Nanobody mutants against a putative Bacillota transcriptional regulator

The target is a predicted transcriptional regulator from Bacillota, possibly a single domain of the full protein. The nanobody sits over a short loop and the helices on either side of it, a site that mixes hydrophobic and charged side chains. All the structures and binding effects described here are calculated, and none has been measured.

Target sequence: MSVKNHLKEIRMREYLIESKSEFARFLEVNEHAYIKWENEKSAPSMEVALMVAKKLNKKVDDIWYLG

Starting nanobody: QVQLQESGGGLVQAGGSLRLSCAASGRISSDRRVGWYRQAPGKEREFVATIFSNDNKHYADSVKGRFTISRDNAKNTVYLQMNSLKPEDTAVYYCAAKSPGEGPSKHLPSDWTSYWGQGTQVTVSS

Residues are numbered sequentially along each chain, without an antibody numbering scheme. The target loop consists of Leu16, Ile17 and Glu18. The helix before it presents Met12, Arg13, Glu14 and Tyr15, and the helix after it presents Glu22 and Phe26. Every mutation is in the nanobody, and each mutant is compared with the parent, meaning the best design up to that point.

The first mutant is F52L, in CDR2, where the phenylalanine rests against target Met12, Leu16, Ile17 and Glu18. It is predicted to bind much more weakly, and it cannot be placed on the target with confidence. Leucine is hydrophobic too, but probably lacks the broad face needed to cover this patch.

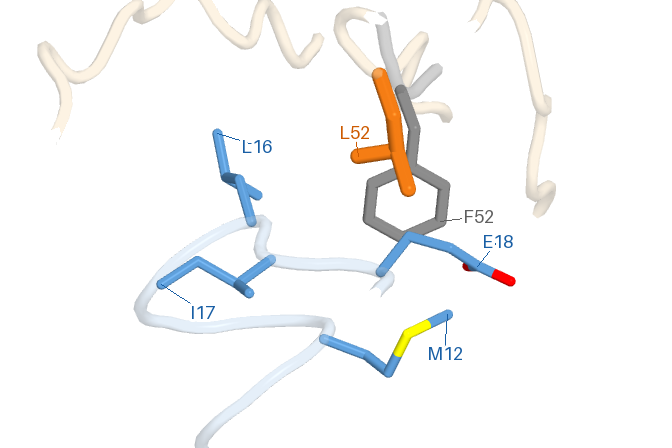
F52L is shown with the old side chain in gray, the new one in orange, and target Met12, Leu16, Ile17 and Glu18 in blue. Throughout, dashed lines are the polar contacts of just the one model drawn; some don't hold up in repeat predictions, and the text doesn't count them.

F52R puts a long, positive side chain on the same patch, near target Glu18. Predicted affinity decreases sharply, leaving no reliable binding mode. Any attraction to the glutamate apparently cannot repay the loss of the ring.

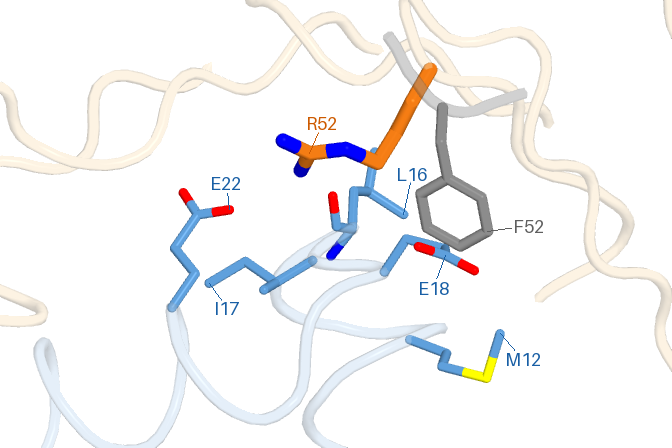
F52R is overlaid on the parent's pose, with target Met12, Leu16, Glu18 and Glu22.

F52M offers Met12 and the target loop a flexible, nonpolar chain. The predicted effect is strongly negative, and the arrangement of the complex becomes uncertain. Together with leucine, this suggests that hydrophobicity alone is not enough here.

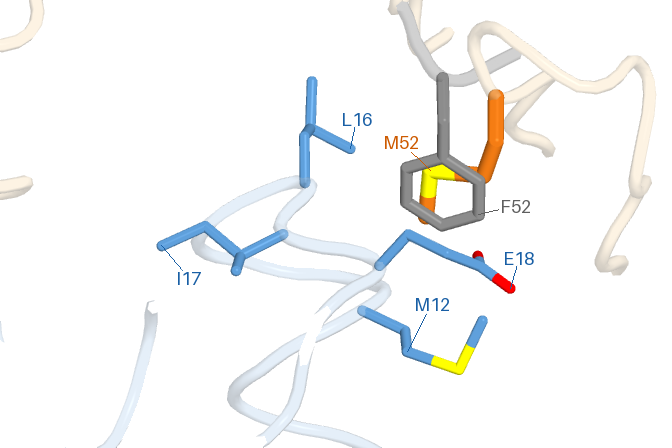
F52M appears beside target Met12, Leu16, Ile17 and Glu18.

K98I changes a CDR3 lysine that hydrogen-bonds to the backbone of target Glu14 and lies against Leu16. The mutation is predicted to weaken binding greatly, and no dependable complex emerges. A short, branched side chain with no amine cannot make that hydrogen bond, which is a likely part of the cost.

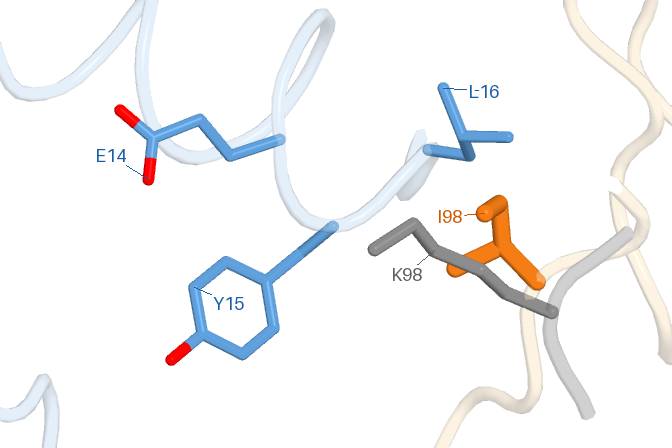
K98I is overlaid on the parent's pose, with target Glu14, Tyr15 and Leu16.

S110D adds a negative charge in CDR3, where the serine only grazes target Phe26. Predicted affinity decreases steeply, and the nanobody has no well-defined position. So light a contact does not explain the result, though aspartate might disturb the shape of CDR3.

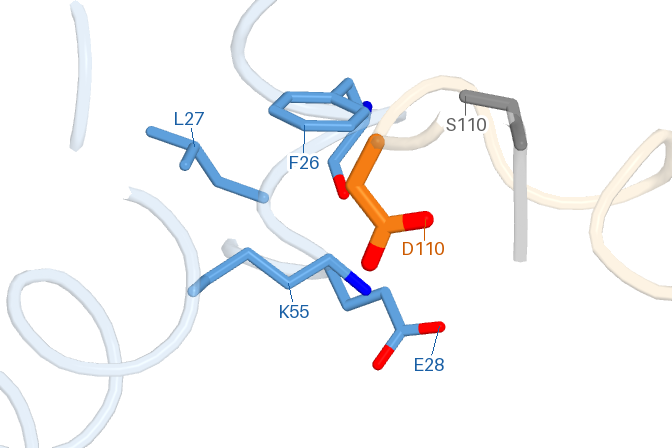
S110D is overlaid on the parent's pose, with target Phe26, Leu27, Glu28 and Lys55.

F52S trades the ring lying on Met12 and the target loop for a small polar group. This mutant is predicted to bind far more weakly and has no trustworthy pose. Serine presumably leaves most of the patch uncovered.

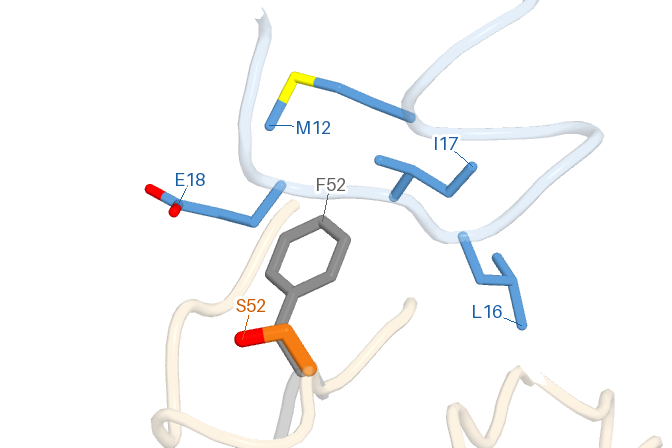
F52S is overlaid on the parent's pose, with target Met12, Leu16, Ile17 and Glu18.

V34I adds a carbon to a CDR1 valine that just reaches target Leu16. It is predicted to strengthen binding, and this mutant becomes the parent. Ile34 touches Leu16 as lightly as valine does, while nanobody Asp31 now lies near target Glu22, a normally unfavorable pairing of like charges. These contacts do not account for the gain, which might come from packing within the nanobody.

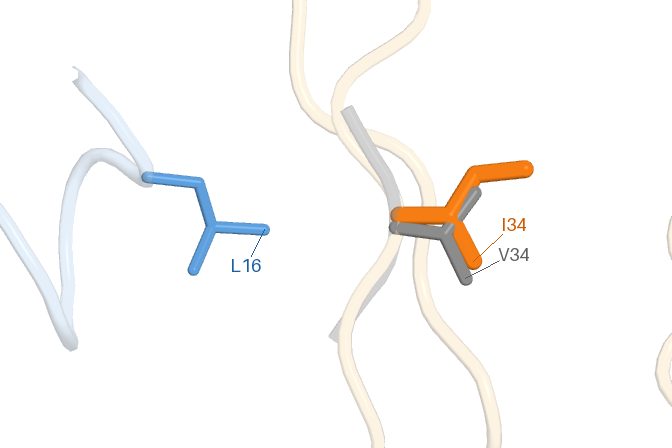
V34I appears beside target Leu16.

F52H, made on the V34I parent, sets a smaller, polar ring where phenylalanine meets target Met12 and Leu16 through Glu18. The predicted effect is strongly negative, with no convincing placement on the target. A flat ring alone seems insufficient, so its size or nonpolar character probably matters too.

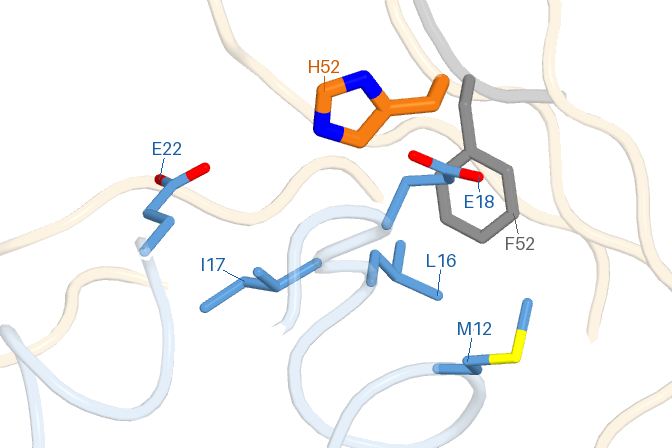
F52H is overlaid on the parent's pose, with target Met12, Leu16, Ile17 and Glu18.

R33A shortens a CDR1 arginine that leans on target Leu16 and forms a salt bridge with Glu22. Predicted affinity decreases. Ala33 still contacts Leu16, and nanobody Asp31 is no longer close to Glu22, but the salt bridge is gone. Its loss probably outweighs any relief from repulsion.

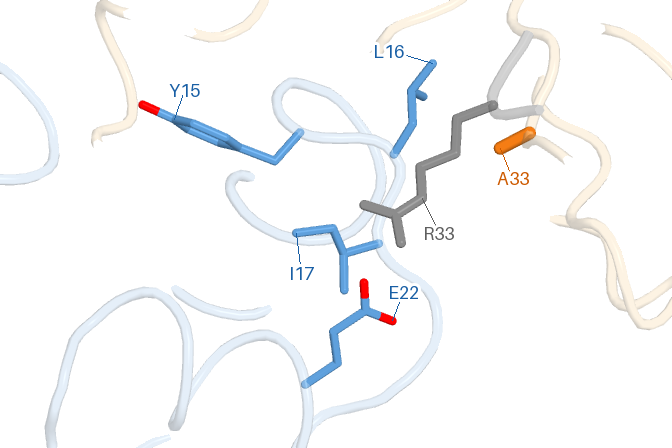
R33A appears with target Tyr15, Leu16, Ile17 and Glu22.

K106I replaces a CDR3 lysine that makes no lasting contact with the target. The mutant is predicted to bind much more weakly, and its position on the target is unresolved. No lost contact explains this, although a change in loop conformation or overall charge could.

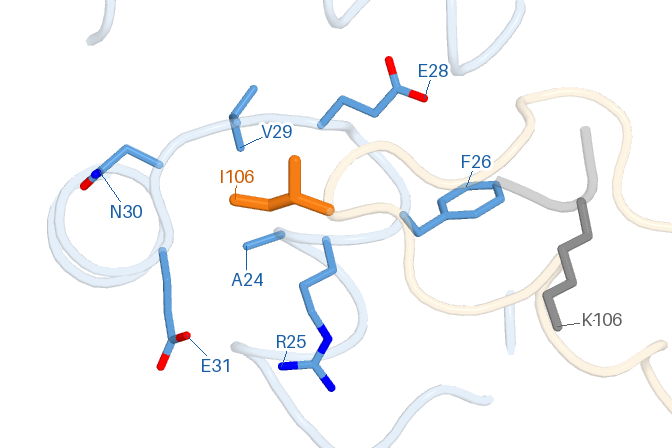
K106I is overlaid on the parent's pose, with target Arg25, Phe26, Glu28 and Glu31.

R33Y puts an aromatic residue in place of the arginine that spans target Leu16 and Glu22. It is predicted to weaken binding. Tyr33 lies against both Leu16 and Ile17 and hydrogen-bonds to Glu22, and nanobody Asp31 again loses its proximity to that glutamate. Even with the extra packing, a neutral hydrogen bond seems not to match the charged pair.

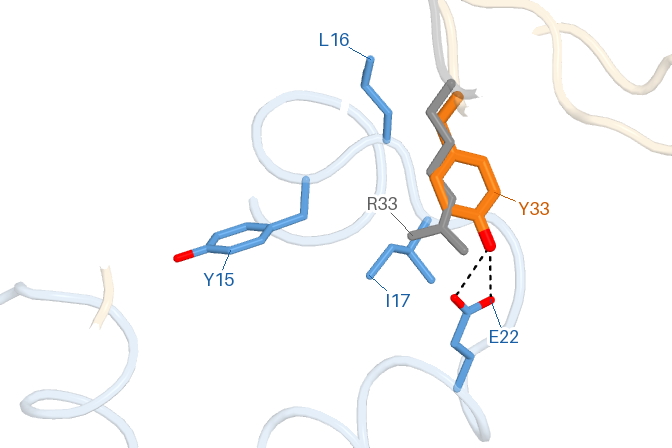
R33Y appears with target Tyr15, Leu16, Ile17 and Glu22.

T50R brings a large, charged side chain to CDR2, where threonine sits against target Leu16. Predicted affinity decreases greatly, and no reliable pose is found. There may be too little room for arginine in this part of the interface.

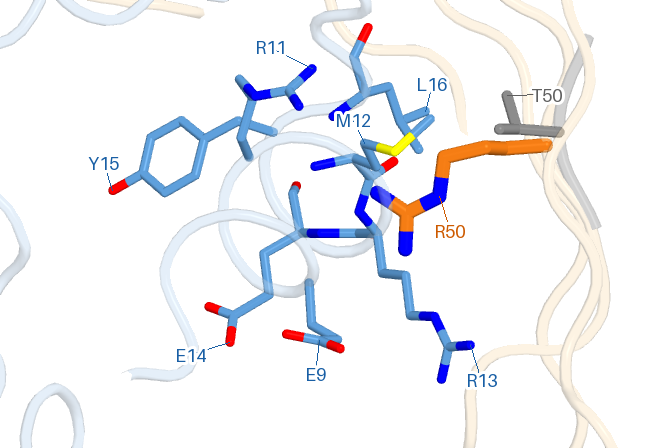
T50R is overlaid on the parent's pose, with target Met12, Arg13, Glu14 and Leu16.

H107V alters a CDR3 histidine in glancing contact with target Phe26. Predicted affinity is essentially unchanged, and the parent keeps its histidine. Valine brushes Phe26 in the same way, suggesting that the imidazole contributes little of its own.

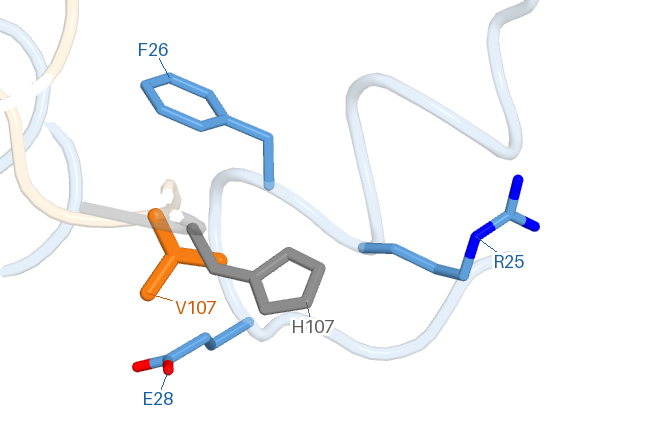
H107V appears with target Arg25, Phe26 and Glu28.

R33N substitutes a short, neutral amide for the arginine on target Leu16 and Glu22. The predicted effect is strongly negative, and the complex cannot be modelled with confidence. Losing the salt bridge probably contributes, but does not explain why asparagine fares worse than alanine or tyrosine on the same parent.

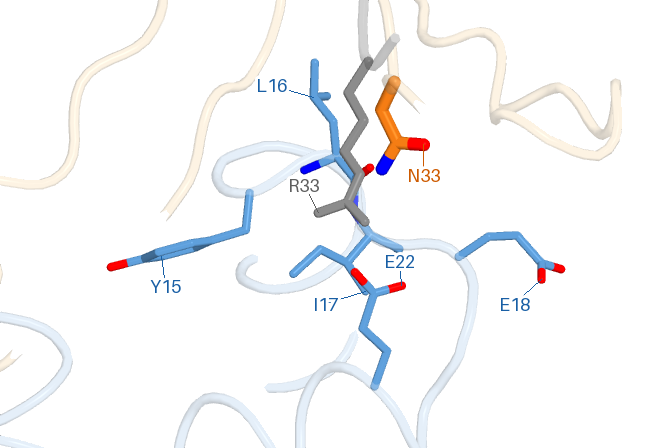
R33N is overlaid on the parent's pose, with target Leu16, Ile17, Glu18 and Glu22.

L108K places a positive charge in CDR3, where leucine lightly touches target Phe26 and Glu28. The mutant is predicted to bind more tightly, so V34I/L108K becomes the parent. Lys108 retains only the faint contact with Phe26 and shows no salt bridge to Glu28. The reason for the gain is therefore unclear, though lysine may suit a partly exposed position or provide longer-range attraction.

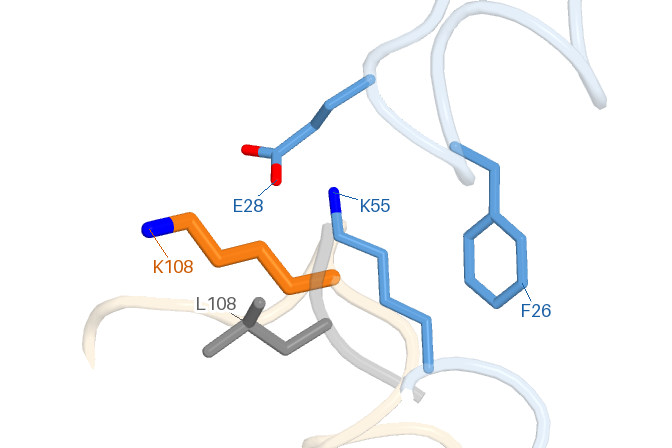
L108K appears with target Phe26, Glu28 and Lys55.

F52Y adds a hydroxyl to the ring that covers target Met12, Leu16, Ile17 and Glu18. It is predicted to weaken binding severely, and no clear binding mode remains. The fit may be too close to admit another atom, or the hydroxyl may be buried without a partner.

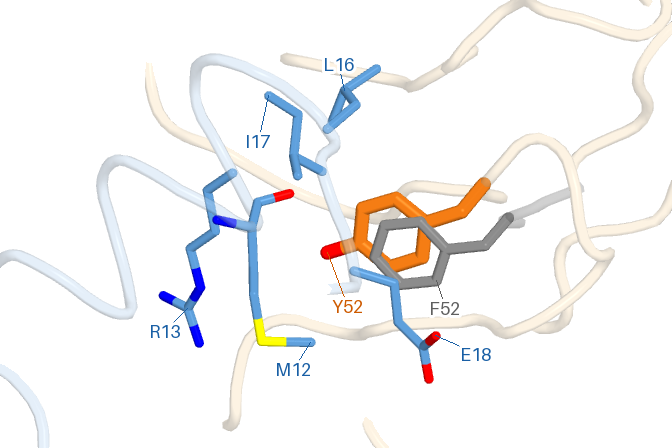
F52Y is overlaid on the parent's pose, with target Met12, Arg13, Leu16, Ile17 and Glu18.

R33A is now made on the V34I/L108K parent, in which Arg33 hydrogen-bonds to the backbone of target Leu16 as well as resting on that residue and pairing with Glu22. Predicted affinity decreases sharply. Ala33 keeps only the packing against Leu16, nanobody Lys98 shifts its packing from target Leu16 to Tyr15, and nanobody Asp31 is no longer near Glu22. The penalty may be larger than before because the arginine does more in this parent.

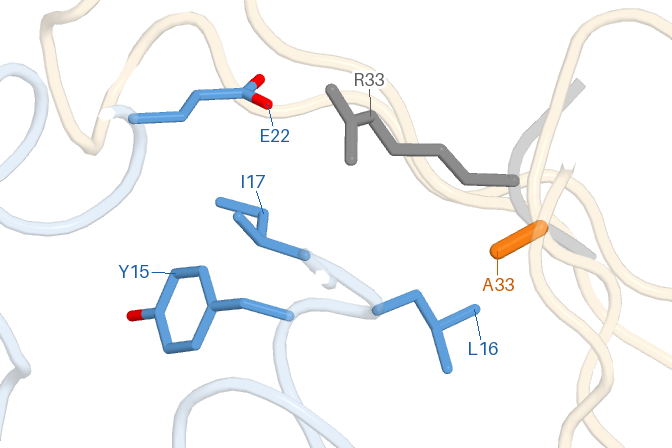
R33A is shown among target Tyr15, Leu16, Ile17 and Glu22.

The best design overall is V34I/L108K. It is predicted to bind much more tightly than the starting nanobody, although confidence in its modelled interface is only moderate.

Final nanobody: QVQLQESGGGLVQAGGSLRLSCAASGRISSDRRIGWYRQAPGKEREFVATIFSNDNKHYADSVKGRFTISRDNAKNTVYLQMNSLKPEDTAVYYCAAKSPGEGPSKHKPSDWTSYWGQGTQVTVSS

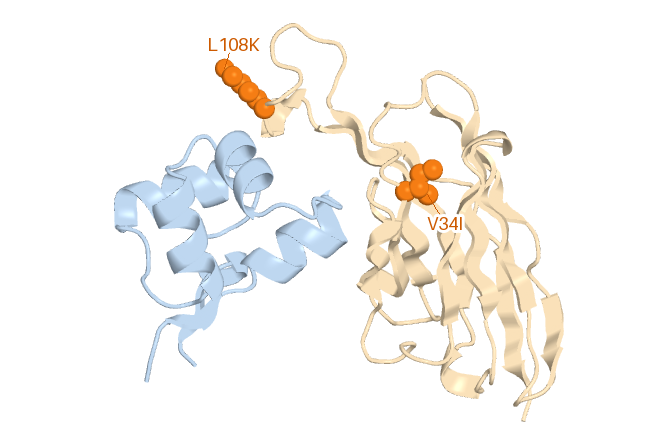
The whole final complex is shown with the target in pale blue, the nanobody in pale orange, and the V34I and L108K side chains as orange spheres.

The predictions favor a binder that surrounds target Leu16 and meets the polar groups around it. On the nanobody, that means phenylalanine at 52 to cover Met12 and the target loop, arginine at 33 to pair with Glu22, lysine at 98 to reach the Glu14 backbone, and a compact residue such as threonine at 50. The final model also has nanobody Tyr37, Phe47 and His58 around target Arg13, nanobody Asn54 and Asn56 hydrogen-bonded to target Glu18, and nanobody Pro109 and Trp112 against target Phe26, though no mutant tests these positions.

The predicted gains lie at positions that make only light contact, with isoleucine preferred at 34 and lysine at 108, while 107 accepts histidine or valine. Light or absent contact does not make a position safe to change, since aspartate at 110 and isoleucine at 106 are both strongly disfavored. The predictions also argue against arginine at 50, isoleucine at 98, a neutral residue at 33, and replacing Phe52, even with something as similar as tyrosine.